A binder for this site on the Roadblock/LAMTOR2 domain-containing protein from unclassified Candidatus Bathyarchaeota faces a mixed chemical problem: an exposed strand edge offers backbone hydrogen bonds, the neighboring helices present hydrophobic side chains, and charged residues lie around both. All structures and binding effects here are computed, with no experimental measurement behind them.

Target sequence: MSISEQIADKLRALEARIPDVEAGLVVTPEGLTIASALPPDADEERIAAMCAAAHSTAERICRELGKGEAQMSLVRGEGGYILVTSAGPSAILMIMTRPEAKLGLLFLEMRRLAKEIEELVGRF

Starting minibinder, 64 residues: MKLIFEPSGPPKTFDEAAKEAEEAMERADKEAEERGEKVEVIIIIFHKANPNGNYQFLKFPFVS

Modelled complex:
């Protein structure tokens, strides 16, 4: 099973464990998809590019304001949350959720999953 | 729309910072409602406060 398939399985498992999680994506810093578990009508390439850009912007904001590295970014909109975090130097993890999602659980699961992804990608 | 960021309080564990961020978002909603406004988007960026893993966040509420 490829690294991409293993990561996709982890994304789908998260969605199954936490029904409020609606989508997941792992991308390179350049905006290329490594793995995804997105709805069938999603524009994966556009979402991947936006994910990488959002992460890069968060990193720049932290650096410019003297806050060091961004650890996790959260966007809350009317339709729910988008959470983005580094999963090692070569991968970025994003999940999208319903507004009813429990943030404490999401933060815990995001950090755990990002570490697992980093270990998978970092083996190479 | 005004861009306002609010640094969090003292450095804490990530779990504590996350809980504080949830409370800060709730407060932002209540304060906006009192003014007849709605917070449409909130951006929160969590960062390490020091190398030992203590965390803080920046909050950017966008009000209509």
């Amino acid at each position: 099973m490829s690294i991409s398939e293993q990561i996709a399985d982890k994304l789908r498992a998260l969605e199954a464990r936490i029904p409020d999680v609606e989508a997941g994506l792992v991308v390179t810093p350049e905006g290329l998809t490594i793995a995804s578990a997105l709805p069938p009508d999603a524009d994966e390439e556009r979402i991947a590019a936006m994910c990488a850009a959002a992460h890069s912007t968060a990193e720049r904001i932290c650096r410019e304001l003297g806050k060091g590295e961004a650890q996790m970014s959260l966007v809350r909109g009317e339709g729910g949350y988008i959470l983005v975090t580094s999963a090692g130097p070569s991968a970025i993890l994003m999940i999208m959720t319903r507004p009813e999602a429990k943030l404490g659980l999401l933060f815990l699961e995001m950090r755990r999953l990002a570490k697992e992804i980093e270990e998978l990608v970092g083996r190479f | 729309m005004k861009l306002i960021f609010e640094p969090s309080g003292p450095p804490k564990t990530f779990d504590e910072a996350a809980k504080e961020a949830e409370e800060a978002m709730e407060r932002a909603d209540k304060e906006a409602e009192e003014r007849g406004e709605k917070v449409e988007v909130i951006i929160i960026i969590f960062h390490k406060a020091n190398p030992n893993g203590n965390y803080q966040f920046l909050k950017f509420p966008f009000v209509s």

The binder lays its second strand along the target's edge, with its helix and other strands alongside. Each candidate mutates the best design so far, initially this starting binder, and is compared with it.

What happens with E40->K and K48->P? In the binder's second strand, E40 grazes target R76, G77 and E78, while K48 rests against Q71.

Prediction: The pair is predicted to destabilize the complex and is set aside. K40 remains peripheral, P48 only brushes the target, and binder H47 loses its hydrogen bond to the K67 backbone. Proline, rigid and lacking an amide hydrogen, may distort this end of the strand.

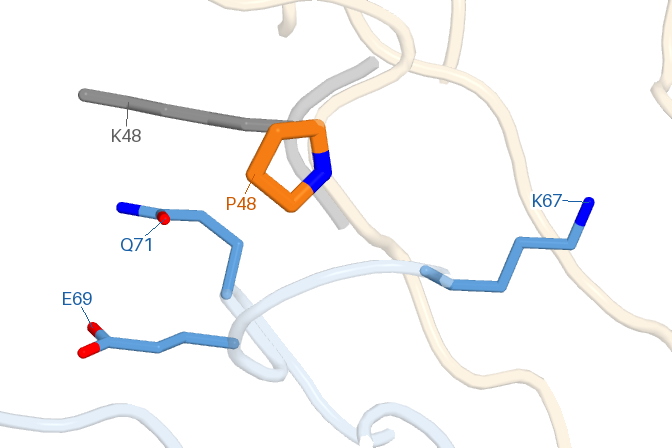
K48->P near target K67, E69 and Q71, with the old side chain gray, the new one orange and target residues blue. Here and below, any dashes link polar atoms that lie close in one sampled model; the text follows the consensus of the predictions, so the two can differ.

How do E22->H and K38->M fare? The binder's helical E22 touches target L103, and K38, in the second strand, forms a salt bridge with E78.

Prediction: The modelled complex is less stable, so neither is kept. H22 still meets L103, but neutral methionine cannot pair with the charge of E78, a plausible cost. Binder V39 also loses its backbone hydrogen bond to R76.

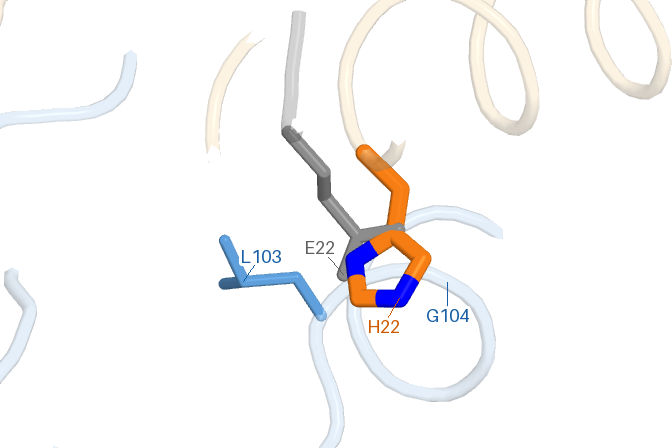
E22->H beside target L103 and G104.

What about A18->E with I42->L? The binder's helical A18 sits against target F107, while I42 contacts R76 and shares backbone hydrogen bonding with it.

Prediction: They are expected to strongly destabilize the complex and are dropped. No reliable binding arrangement emerges. Glutamate may be too large and polar beside F107, and leucine favors strands less than isoleucine does, but the effects cannot be separated.

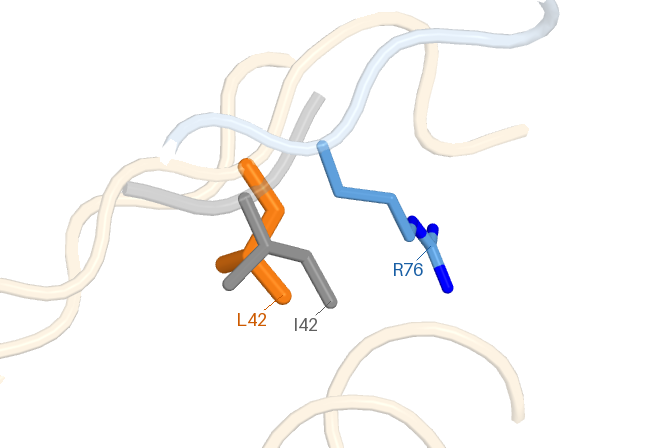
The site of I42->L, with target R76.

What follows from F14->D and V39->E? The binder helix's F14 lies against target M72, F107 and R111, and V39 makes a backbone hydrogen bond to R76.

Prediction: Computed stability falls sharply, and the candidate is discarded. D14 gains a salt bridge with R111 but leaves M72, E39 has no lasting contact, and the bridge from binder K38 to E78 disappears. A new charge pair probably cannot replace an aromatic ring covering hydrophobic surface.

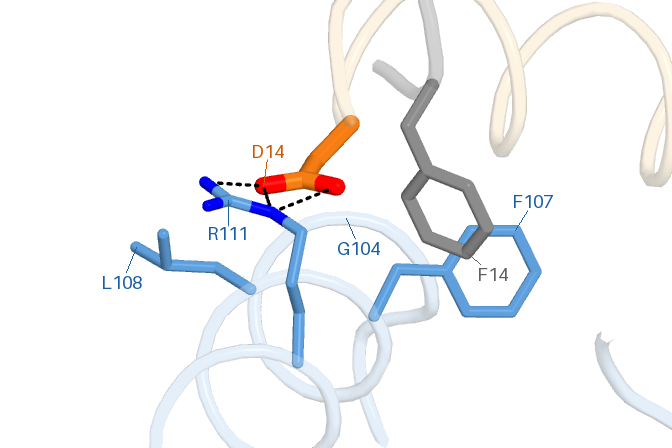
F14->D among target F107, L108 and R111, with the old binder overlaid on the new pose.

How does K48->P behave alongside M25->V? Binder K48 touches target Q71, and M25 reaches from the helix to R76.

Prediction: A large predicted destabilization rules this pair out. The shorter V25 meets L103 instead of R76, and P48 leaves Q71. Proline at 48 is common to two unfavorable candidates, which makes it suspect without isolating its effect.

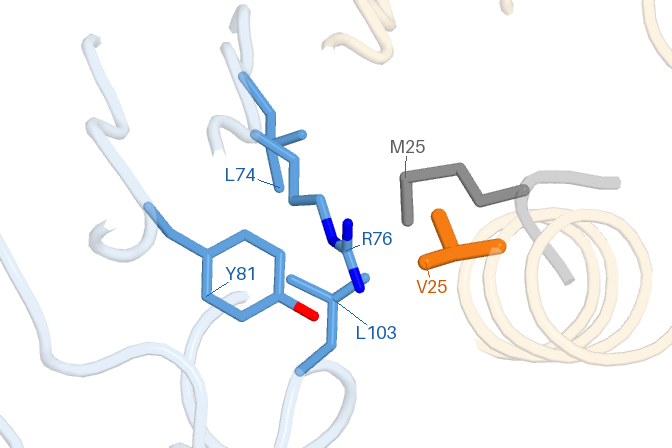
M25->V with target L74, R76, Y81 and L103.

What do E40->R and L58->P do? Binder E40 sits at the fringe of target R76, G77 and E78, and L58, in the third strand, leans on K67.

Prediction: Modelled stability is essentially unchanged, and the starting design stays. R40 reaches E78 without a salt bridge, and P58 leaves the interface. Binder F5 picks up target I61 and K67 while other contacts lapse, so gains and losses may cancel.

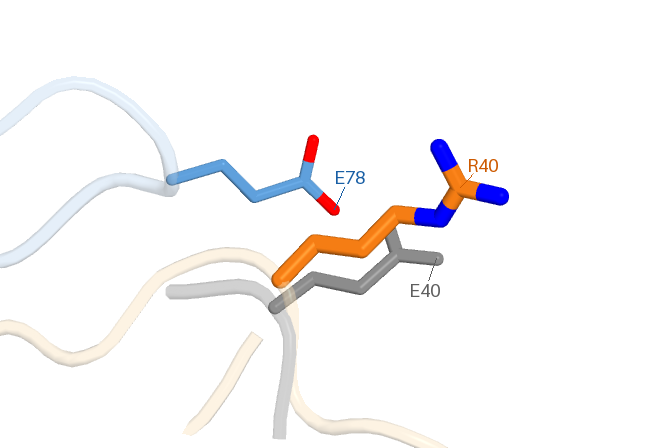
E40->R next to target E78.

Where do V39->I and F46->N take the design? In the binder's second strand, V39 makes a backbone hydrogen bond to target R76, while F46 pairs with the backbone at Q71 and M72 and rests its ring against M72 and F107.

Prediction: The pair is predicted to severely destabilize the complex and is passed over. The binder finds no well-defined position on the target. Valine to isoleucine is a modest change, so the likelier cause is the small, polar asparagine replacing a ring on hydrophobic surface.

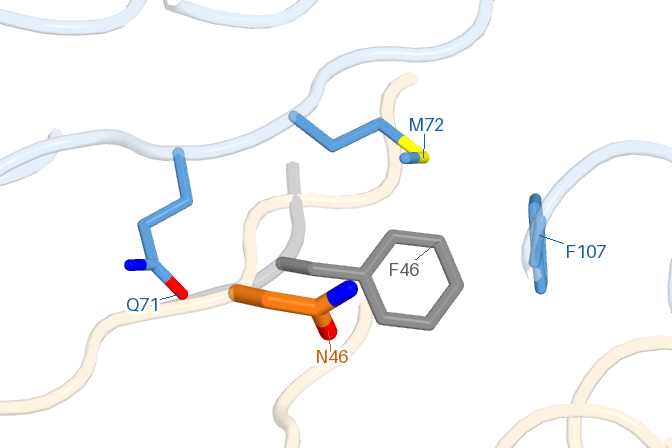
The site of F46->N, with target Q71, M72 and F107.

And if E40->R comes with K59->I? Binder E40 only skirts target E78 and its neighbors, and K59, in the third strand, has no regular target contact.

Prediction: This pair is predicted to greatly stabilize the complex and becomes the best design so far. R40 now forms a salt bridge with E78, replacing like charges with opposite ones. I59 stays off the target but may steady the binder's sheet. Since R40 brought no net gain alongside P58, it cannot take sole credit.

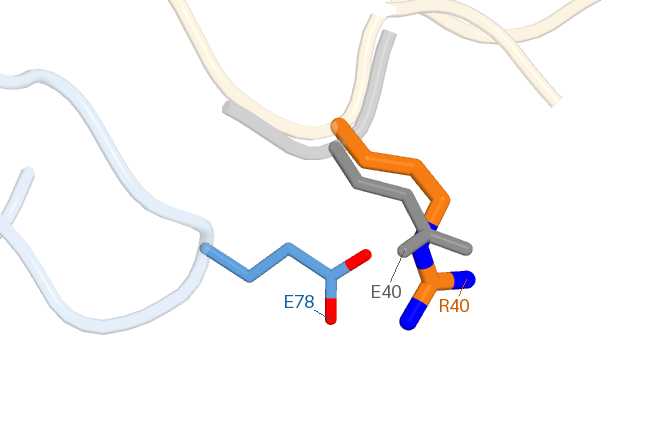
E40->R with target E78.

What comes of P7->E and F60->K? Neither P7, in the binder's first strand, nor F60, in its third, holds a steady contact with the target.

Prediction: The modelled complex gains stability, and both mutations carry forward. E7 forms a salt bridge with target K67, binder F5 reaches I61, and K60 stays clear. The added charge pair is a plausible contributor.

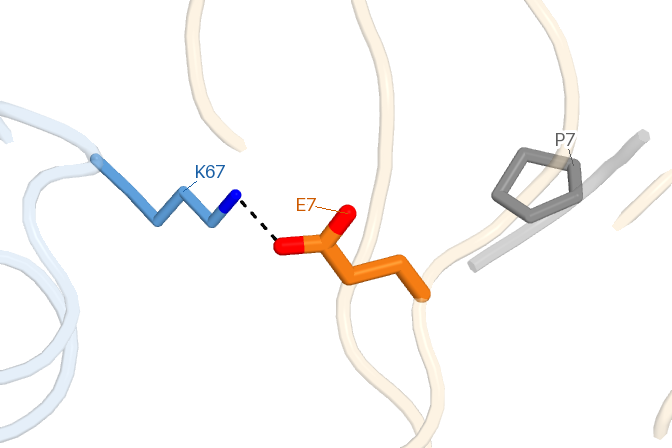
P7->E beside target K67, with the old binder overlaid on the new pose.

How does the second strand respond to I44->N and I45->L? Binder I44 lies against target L74 and hydrogen-bonds to its backbone, while I45 touches A58 and I61.

Prediction: The complex is expected to be much less stable, and both isoleucines stay. N44 preserves the backbone pairing but puts a polar amide against L74, and L45 trades A58 for S73. Backbone bonding alone seems insufficient without well-fitted hydrophobic side chains.

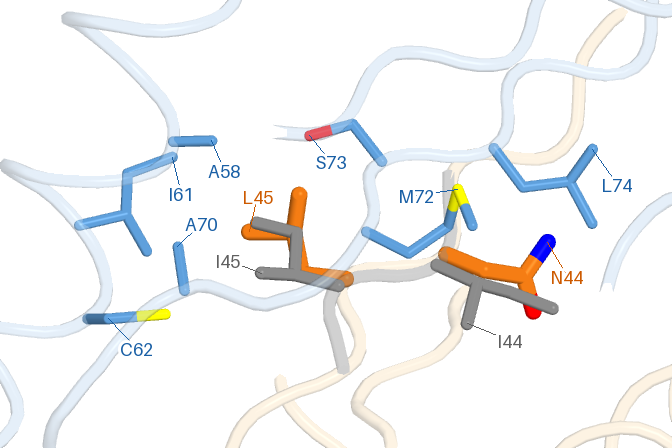
I44->N and I45->L with target A58, I61, S73 and L74.

What about I44->K and I45->N, at the same binder positions facing target L74, A58 and I61?

Prediction: These are predicted to heavily destabilize the complex and are rejected. The binder has no dependable placement. Burying a charge and an amide against hydrophobic residues would likely cost more in lost hydration than the interface repays.

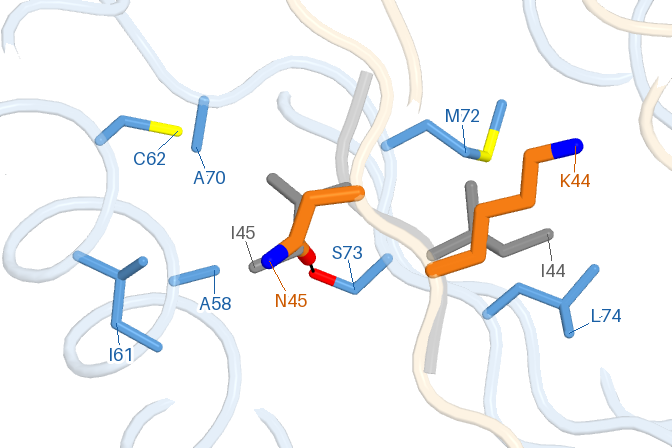
The sites of I44->K and I45->N, with target A58, I61 and L74.

What is the effect of F14->Y and F46->H? Both binder phenylalanines touch target M72 and F107; F14 also meets R111, and F46 pairs with the backbone at Q71 and M72.

Prediction: Computed stability drops steeply, so the phenylalanines remain. H46 keeps the old contacts, but Y14 loses M72. Both new rings are more polar, which probably suits this hydrophobic patch poorly.

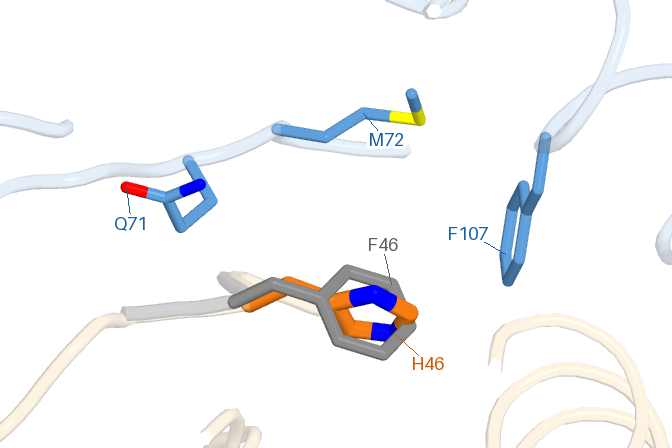
F46->H with target Q71, M72 and F107.

Where do K60->F and P61->S lead? Both positions lie in the binder's third strand, with no persistent target contact.

Prediction: They are predicted to stabilize the complex, giving a new best design so far. The restored F60 just brushes target I61, and S61 makes no steady contact. Elsewhere, binder H47 reaches C62, and K48 gains a backbone hydrogen bond with G68 and a salt bridge with E69. Removing proline may let the sheet settle differently. The return to phenylalanine also suggests that K60 was not behind the earlier gain.

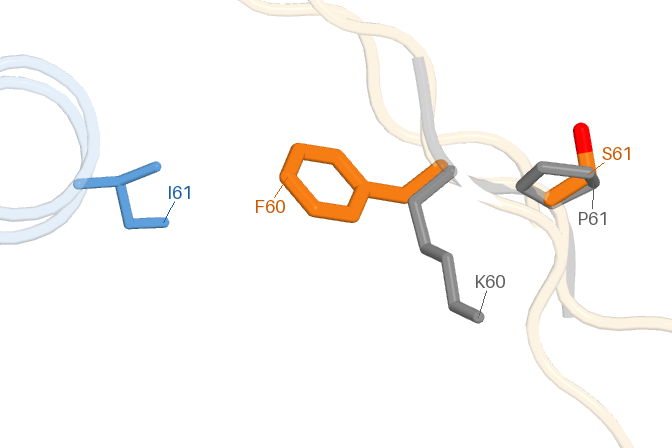
K60->F and P61->S near target I61.

How do M25->W and Y55->T perform? Binder M25 now touches target R76 and L103, and Y55, in the third strand, rests on Q71.

Prediction: The pair destabilizes the modelled complex and is not retained. W25 contacts L74, Y81 and L103, and T55 hydrogen-bonds to Q71. However, binder I44 loses its side-chain contact with L74, and K48 its bond to G68. The bulky tryptophan may crowd the paired strands.

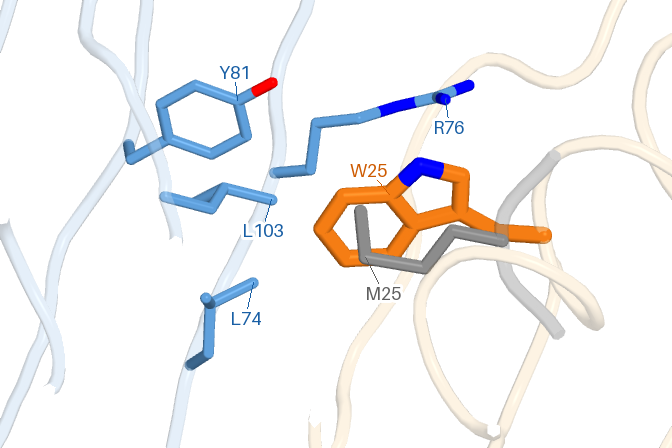
M25->W among target L74, R76, Y81 and L103.

What results from V39->A and I44->Q? Binder V39 now only grazes target R76, while I44 meets L74 through both backbone and side chain.

Prediction: The expected loss of stability is large, and the candidate is abandoned. No convincing bound structure is found. As with asparagine and lysine, a polar residue at 44 seems ill matched to L74, though alanine may also weaken the strand.

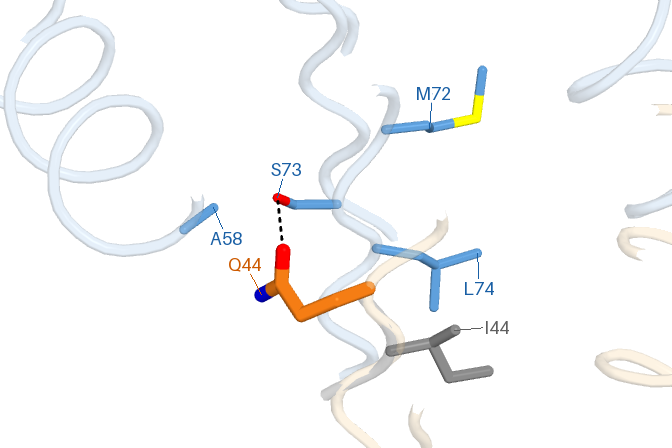
The site of I44->Q, with target M72, S73 and L74.

What happens with E7->P and Y55->H? Binder E7 forms a salt bridge with target K67, and Y55 lies against Q71.

Prediction: Together they are predicted to markedly destabilize the complex and are left behind. P7 offers no charge to K67, H55 scarcely reaches Q71, and binder K48 loses its bond to G68 and bridge to E69. Several anchors around this target loop appear to loosen together.

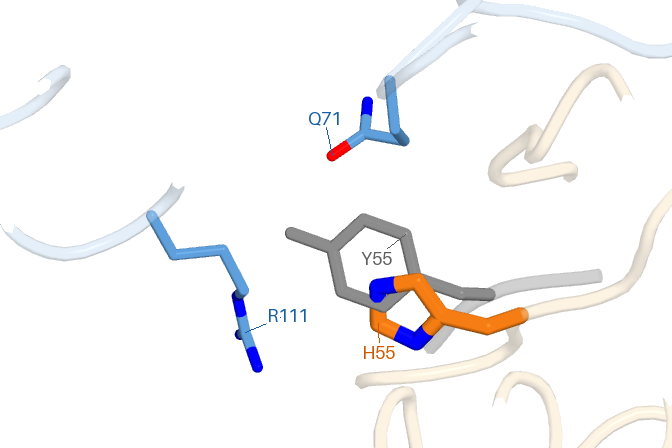
Y55->H with target Q71 and R111.

How do I45->S and F46->Y fare? Binder I45 touches target A58 and I61, while F46 meets M72 and F107 and pairs with the target's backbone.

Prediction: The modelled complex becomes far less stable, and neither is adopted. Y46 retains the old contacts, but S45 only skims the target, and binder K48 again loses its links to G68 and E69. Serine likely leaves hydrophobic space unfilled, and the tyrosine hydroxyl may add a cost.

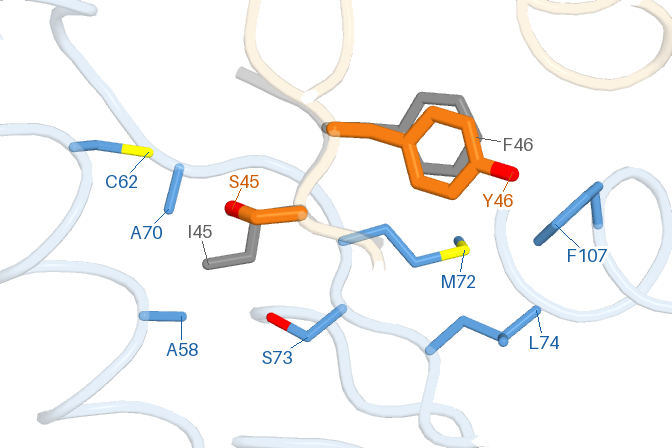
I45->S and F46->Y with target A58, C62, M72 and F107.

The best design overall carries P7->E, E40->R, K59->I and P61->S. It is predicted to form a much more stable complex than the starting binder, with a confidently modelled interface.

Final sequence: MKLIFEESGPPKTFDEAAKEAEEAMERADKEAEERGEKVRVIIIIFHKANPNGNYQFLIFSFVS

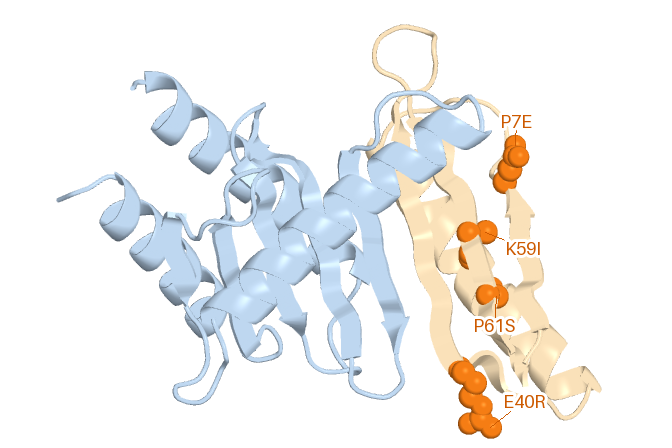
The final complex, with the target pale blue, the binder pale orange and side chains that differ from the start as orange spheres.

For this target, the predictions favor a binder strand whose I42, I44 and F46 pair with the target backbone at R76, L74, M72 and Q71. Its side chains should be hydrophobic and closely fitted: isoleucine at 44 against L74, isoleucine at 45 against A58 and I61, and phenylalanine at 46 joining the helix's F14 over M72 and F107. The favored helix keeps a small A18 beside F107 and a flexible M25 between R76 and L103.

At the rim, the predictions favor complementary charges, with binder E7, D29, R40 and K48 facing target K67, R76, E78 and E69 respectively, plus Y55 against Q71. They disfavor polar replacements at 14 and 44 through 46, even similar-looking rings, and proline at 48. Because mutations come in pairs, these preferences are inferred from patterns across candidates.